Side-chain replacements in a minibinder against a CdiI immunity protein

The target is a CdiI immunity protein domain-containing protein from Budviciaceae.

Target sequence: MKTENINYLLSAYFHQDWRCEAQNDDEIIMHFKKAETQQTINELKEELNSLLASNQELTREFIIENDGYYNPEYGGLTIREWLARLLQLLN

Starting binder sequence: SEEEEEEIKKIKKEIADEASREVKEYAKEKLGLKYYIPFKMFIKALMEISKQGITDLEEFYEKVQEAKEKIYEAVDKEAEKLKKENQ

In silico complex, binder last:
């Protein structure tokens, strides 16, 4: 399963100091959509679809392993729910 | 074998993680909070390298180091620009 674009999103956009660029995950995705090619956006959506269709357990460790600094659980979402939200925002 | 493929993937991750740490540290020292801009460029370069499906670890390492050196050049140029703006 390919997750290169997921890793890119998490490490490059949800980076250690993401709050200097955005107030929330919605704004981060807006920045991603503005800055990246449609090809990259489509590849990311395909990766998210494949990951979400799998039975892989998705916990906070998935975010940490991909160097993400956003914790969706503070907003009441599980990791799987948050990744599904990101997929919706990318539409 | 699946065991060899998994070991290669692990070593590739170690190579990429170390280079990312080095780039982040270098960019933070030179640019402060603006480090995230060239860091983002480096992470994108790593994604493009990953998509090549390189199985030769020496080749992978060299590609990652080449990308790192290009980012260091961009960081140095930006740092010099900032020094002129502060004069």
């Amino acid at each position: 399963m390919k997750t290169e674009n997921i890793n890119y999103l998490l490490s490059a956009y949800f980076h250690q100091d993401w709050r200097c660029e955005a107030q929330n995950d919605d704004e981060i995705i807006m920045h991603f959509k503005k800055a990246e090619t449609q090809q990259t956006i489509n590849e990311l959506k395909e990766e998210l679809n494949s990951l979400l269709a799998s039975n892989q357990e998705l916990t906070r460790e998935f975010i940490i392993e991909n160097d993400g600094y956003y914790n969706p659980e503070y907003g009441g979402l599980t990791i799987r729910e948050w990744l599904a939200r990101l997929l919706q925002l990318l539409n | 074998s699946e065991e060899e493929e998994e070991e290669i993937k692990k070593i590739k991750k170690e190579i990429a993680d170390e280079a990312s740490r080095e780039v982040k540290e270098y960019a933070k020292e030179k640019l402060g909070l603006k480090y995230y801009i060239p860091f983002k460029m480096f992470i994108k370069a790593l994604m493009e390298i990953s998509k090549q499906g390189i199985t030769d670890l020496e080749e992978f390492y060299e590609k990652v180091q080449e990308a790192k050196e290009k980012i260091y050049e961009a960081v140095d140029k930006e740092a010099e620009k900032l020094k002129k703006e502060n004069q």

Every structure and binding effect described here is a computed prediction, and none has been measured.

Is K44M/K51E an upgrade for the binder? No, it is predicted to be a large downgrade. In the baseline, our best design so far, both lysines sit on the binder's second helix. K44 lies against target Y8 and forms a salt bridge with E36, while K51 pairs with target E43. The variant has no reliable bound pose, plausibly because methionine removes one attraction and glutamate turns the other into repulsion.

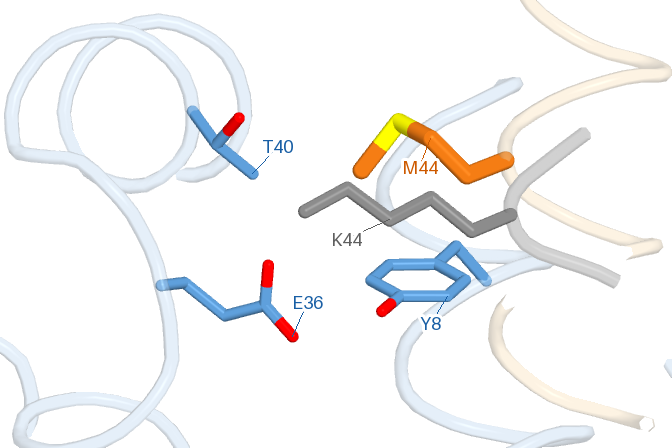
K44M near target Y8, E36 and T40, with the old side chain gray, the new one orange and target residues blue. In every panel, a dashed line is a polar contact in that particular model; the description keeps to bonds found in a majority of the models.

Suppose we try K24H/K40N. Is it worth it? Probably not; binding is predicted to fall sharply. K24, on the first helix, only grazes target Q16 and Y69, but K40 rests on target A12 and Y13 and pairs with E21. Asparagine offers neither that reach nor that charge, though with no dependable pose we cannot say which replacement is responsible.

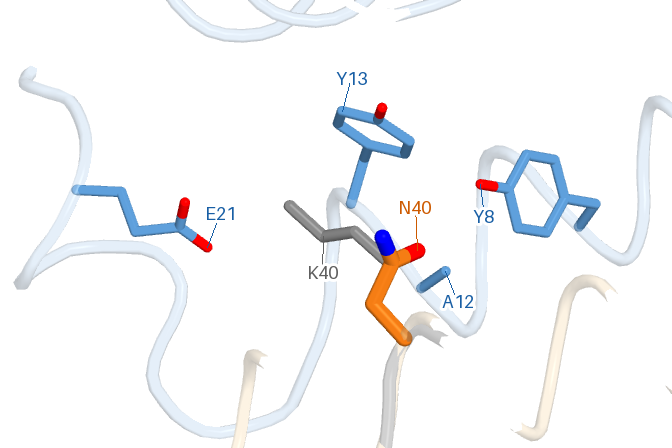
K40N laid onto the earlier design's pose, with target Y8, A12, Y13 and E21.

Which way does K40S/I43K shift affinity? Neither way; predicted affinity is about unchanged. S40 gives up the E21 salt bridge and only brushes target Y8 and A12. Position 43 moves from those two residues to target S11. Elsewhere, binder K51 gains contact with target E4, and binder D17 no longer sits close to the like-charged target D67. Gains may offset losses, so the bridge from position 40 appears dispensable in some settings. The baseline stays.

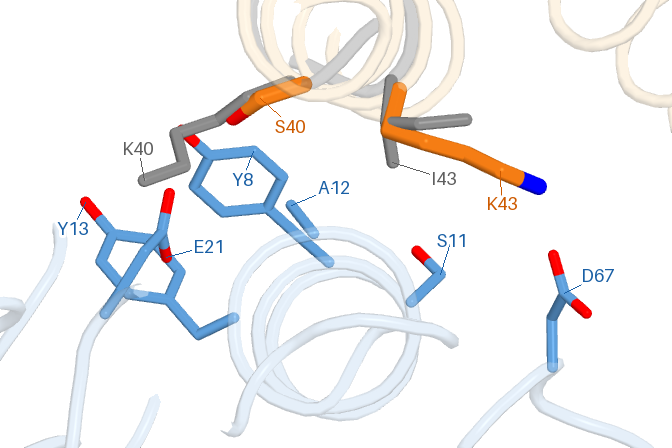
K40S/I43K with target Y8, S11, A12, Y13, E21 and D67.

Is I43T/K51F an upgrade? No, the prediction is a major downgrade. The smaller threonine keeps target Y8 but loses A12. Phenylalanine leans on target K2 and E4 in place of the E43 salt bridge, and binder K40 loses its bridge too. New contacts elsewhere, including one between binder K24 and target D67, apparently cannot compensate.

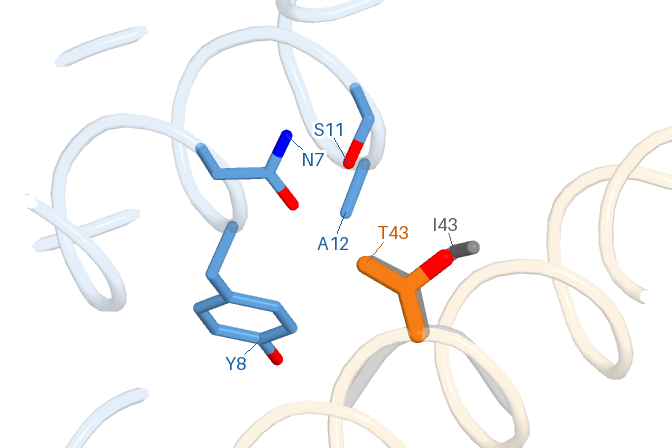
I43T with target N7, Y8, S11 and A12.

Would D17N/K51N be worth making? Probably not; a steep loss of binding is expected. Neutralizing binder D17, on the first helix, removes its likely repulsion from target D67. But N51 merely skims target K2, and losing the E43 salt bridge may outweigh that relief.

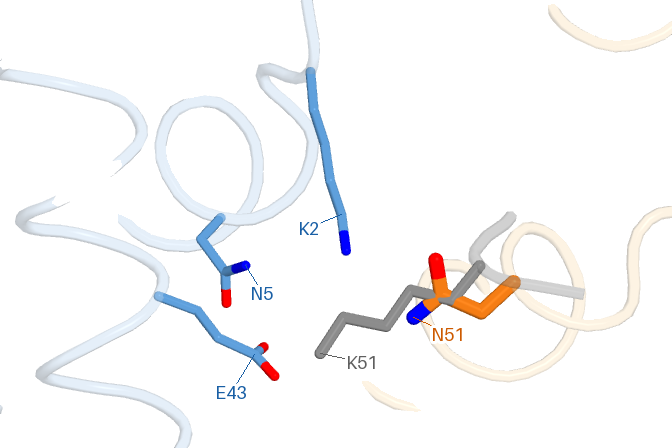
K51N with target K2, N5 and E43.

Where does S50K/K51H take affinity? Downward; it is predicted to drop a long way. Position 50 just trades a faint contact with target E4 for one with N7. H51 hydrogen-bonds to E4 and leaves E43. A lysine one position over does not restore the salt bridge, suggesting that the placement of the charge matters.

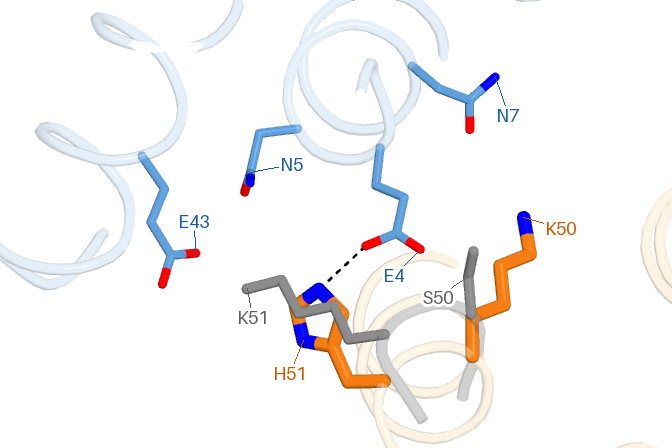
S50K/K51H with target E4, N5, N7 and E43.

Does Y36H/K44A improve on the baseline? No, it is a large predicted downgrade. Binder Y36 covers target H15, C20 and E21; the smaller histidine adds a hydrogen bond to E21 but loses C20. A44 still touches target Y8 but cannot pair with E36. The bridge from binder K40 to E21 also disappears, so weakened charge pairing is a likely contributor.

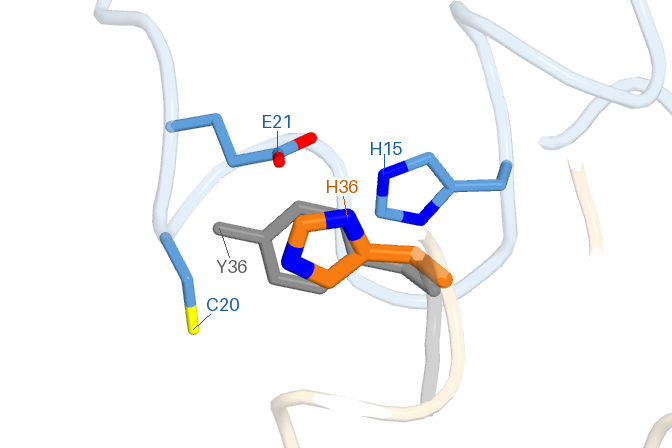
Y36H with target H15, C20 and E21.

Is F39L/K44L worth a try? Probably not; predicted binding falls heavily. Binder F39 has only a glancing contact with target S11, though it could help support the binder's own fold. Leucine at 44 is suitably greasy for target Y8 but has no charge for E36. No trustworthy pose emerges to separate these explanations.

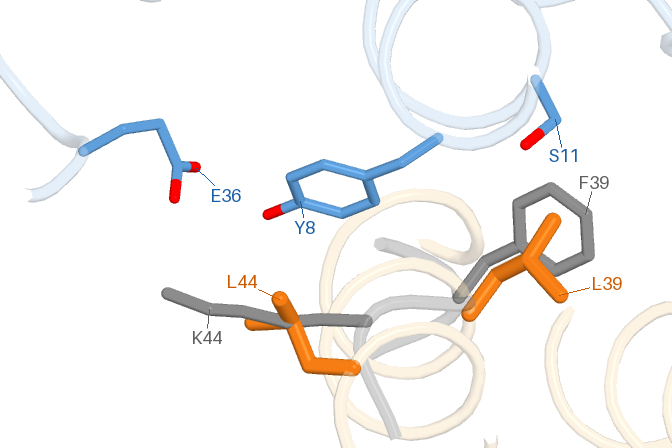
F39L/K44L with target Y8, S11 and E36.

In which direction does D17Q/K51Y move affinity? Downward, and by a wide margin in the prediction. Binder Q17 only brushes target E65 and D67. Y51 looks well connected, lying against target K2 and E4 and hydrogen-bonding to N5 and E43. Yet it is neutral, and such contacts may be a poor substitute for a positive charge beside these glutamates.

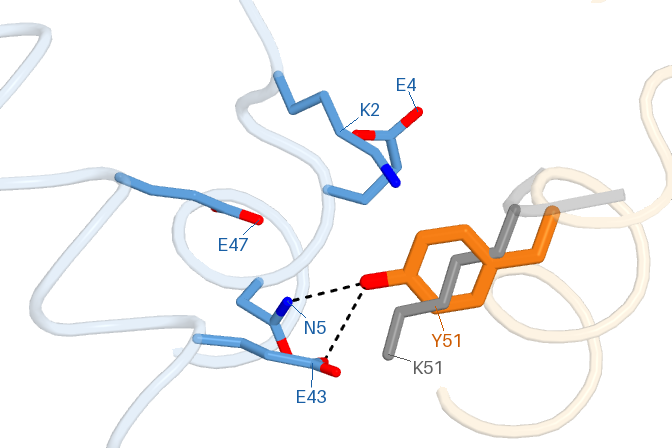
K51Y with target K2, E4, N5, E43 and E47.

Is Y35W/M47L an upgrade? Yes, a predicted upgrade, and it becomes the baseline. W35 keeps the hydrogen bond to target D17, in a loop, while shifting its packing to H15. L47 covers the same helical patch as methionine, target E4, N5 and Y8, perhaps at a lower cost in lost flexibility. Binder K24 also pairs with target D67, and the like-charge clash there disappears. Either replacement could account for the gain.

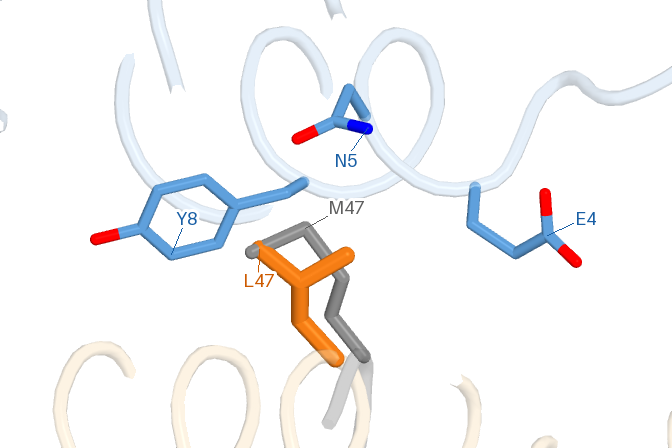
M47L with target E4, N5 and Y8.

Now consider K28Q/I43L. Is it worth it? Probably, yes; a gain in binding is predicted, and both replacements carry forward. Q28, on the first helix, gives up the hydrogen bond to target Q16, but binder K24 leaves D67 and takes over that role. L43 adds target S11 to the Y8 and A12 contacts, and binder K40 regains contact with target Y13. Leucine's shape may fit this surface better, although its effect is not isolated.

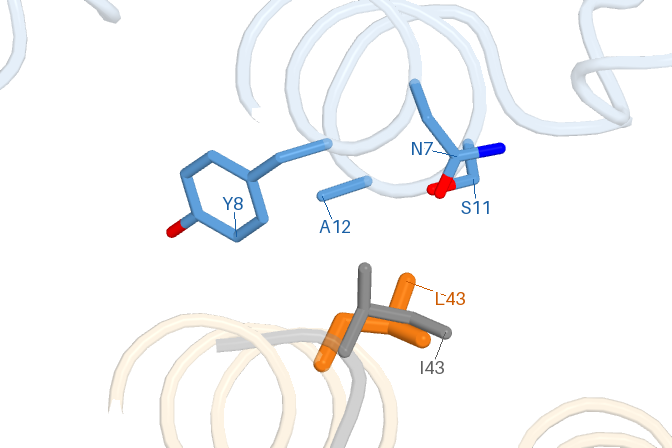
I43L with target N7, Y8, S11 and A12.

How does W35Y/K40R shift affinity? Upward; predicted affinity rises, giving us a new baseline. The restored tyrosine leaves target H15 and Q16 to lie against target D17, keeping the hydrogen bond to it. R40 preserves lysine's contacts with target A12, Y13 and E21 and adds a hydrogen bond to the A12 backbone. Arginine's broad guanidinium group can serve several partners at once, which may explain the gain, though the tyrosine could contribute.

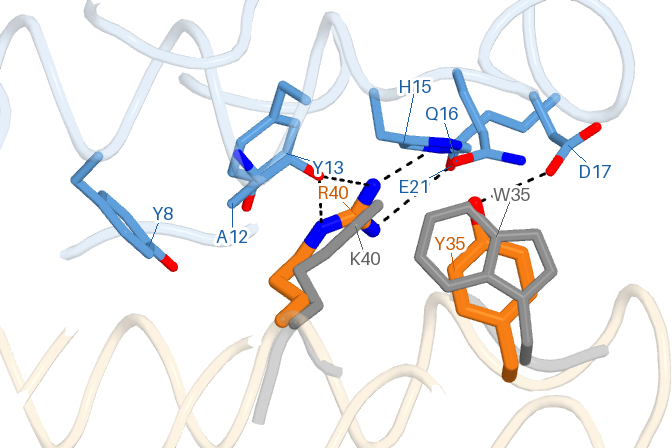
W35Y/K40R with target Y8, A12, Y13, H15, Q16, D17 and E21.

Is Y35H/L47T a step up? No, a step down is predicted. H35 retains both kinds of contact with target D17, although binder L33 loses its contact there. T47 keeps target E4 and Y8 but no longer reaches N5. Smaller side chains probably cover the surface less well, despite added contacts from binder R40 and K51.

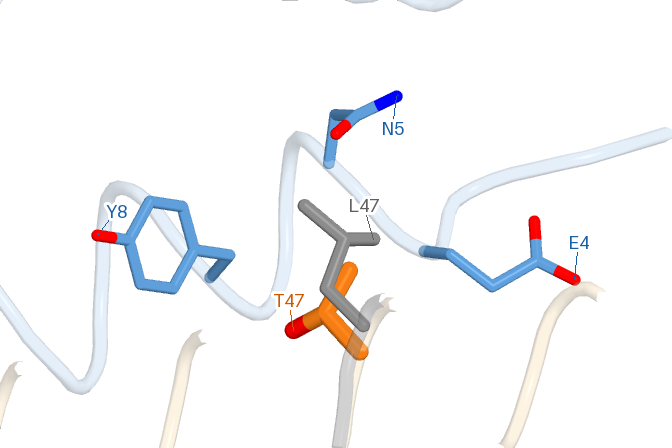
L47T with target E4, N5 and Y8.

Does Y35T/E48Y pay off? Probably not; binding is expected to weaken greatly. Position 48 has no lasting target contact before or after. T35 loses target D17 altogether, binder L33 lets go of it too, and the bond from binder K24 to target Q16 vanishes. Threonine seems too short to hold this loop, though an indirect effect of Y48 remains possible.

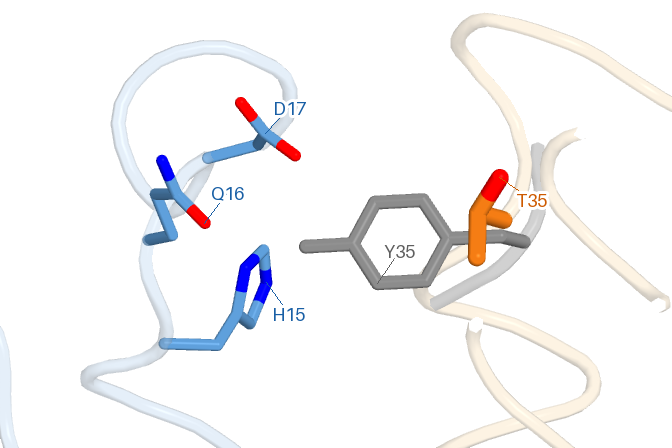
Y35T with target H15, Q16 and D17.

What does Q28N/Y35N do to affinity? It likely drops, according to the prediction. N28 loses an already faint contact with target Q16. N35 still hydrogen-bonds to target D17 but no longer packs against it, and binder K24 and L33 again release the loop. The hydrogen bond alone appears insufficient without a ring behind it.

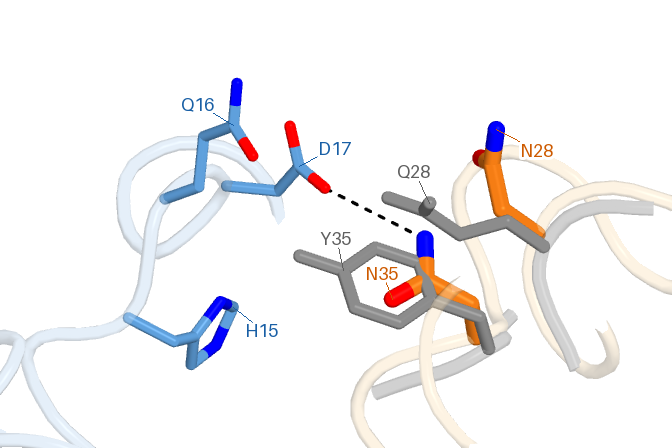
Q28N/Y35N with target H15, Q16 and D17.

Is L43V/K44P an upgrade? No, it is a severe predicted downgrade, with no credible bound pose. Valine has less reach toward target Y8, S11 and A12. Proline removes the charge facing target E36 and, lacking a backbone NH, may distort the helix that carries most of the interface.

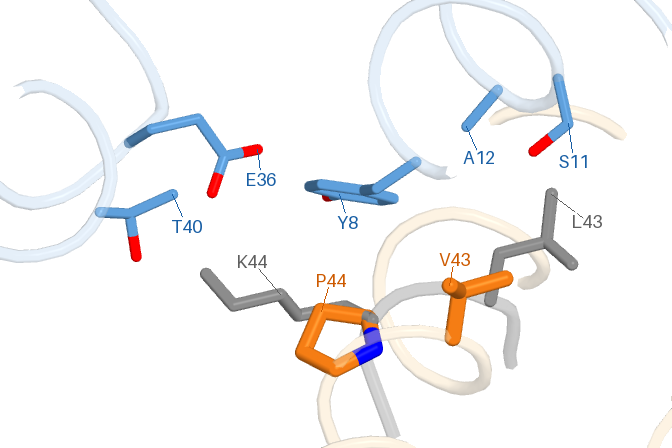
L43V/K44P with target Y8, S11, A12, E36 and T40.

Is L43W/L47Q worth making? Probably not; a large fall in binding is predicted. Bulky W43 contacts target E4 and Y8 but abandons S11 and A12, while polar Q47 loses N5 and Y8 and scarcely meets E4. Binder K51 also loses its bridge to target E43. New contacts appear at binder positions 33, 35 and 39, suggesting that the helix sits differently.

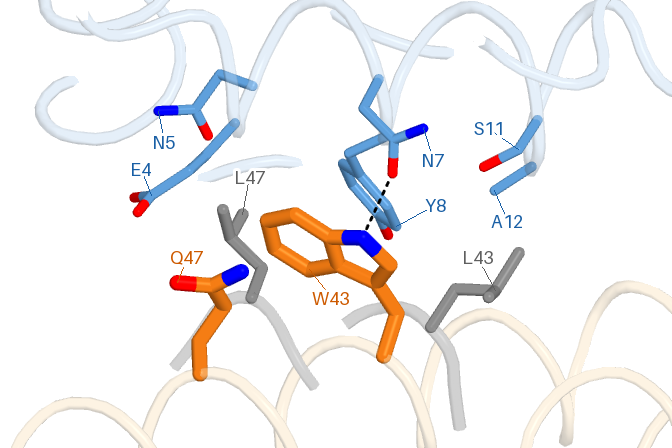
L43W/L47Q with target E4, N5, N7, Y8, S11 and A12.

The best design overall is the baseline reached with W35Y/K40R. It differs from the start by K28Q/K40R/I43L/M47L, has a confidently modelled interface and is predicted to bind far better.

Final binder sequence: SEEEEEEIKKIKKEIADEASREVKEYAQEKLGLKYYIPFRMFLKALLEISKQGITDLEEFYEKVQEAKEKIYEAVDKEAEKLKKENQ

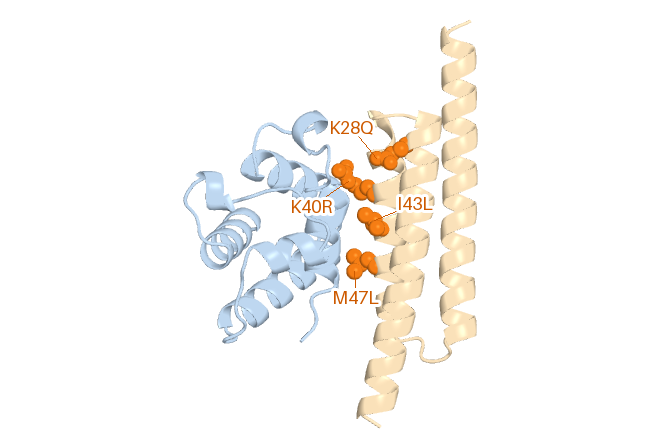
The final complex, with the target pale blue, the binder pale orange and side chains that differ from the start as orange spheres.

What does this target want from a binder? The predictions favor a helix with medium-sized hydrophobic side chains, leucines at 43 and 47, against the target's E4, N5, Y8, S11 and A12. Around them they favor long, positive side chains: R40 for target E21 and the A12 backbone, K44 for E36 and Y8, and K51 for E43. At the target's loop, they favor a hydrogen-bonding ring at 35 for D17, tyrosine at 36 across H15, C20 and E21, and support from binder K24 at Q16 and L33 at D17.

They disfavor removing the charge at 44 or 51, short side chains at 35, small or very bulky ones at 43, polar ones at 47, and proline within the binding helix. Since replacements always came in pairs, each preference is an inference from the pattern across variants.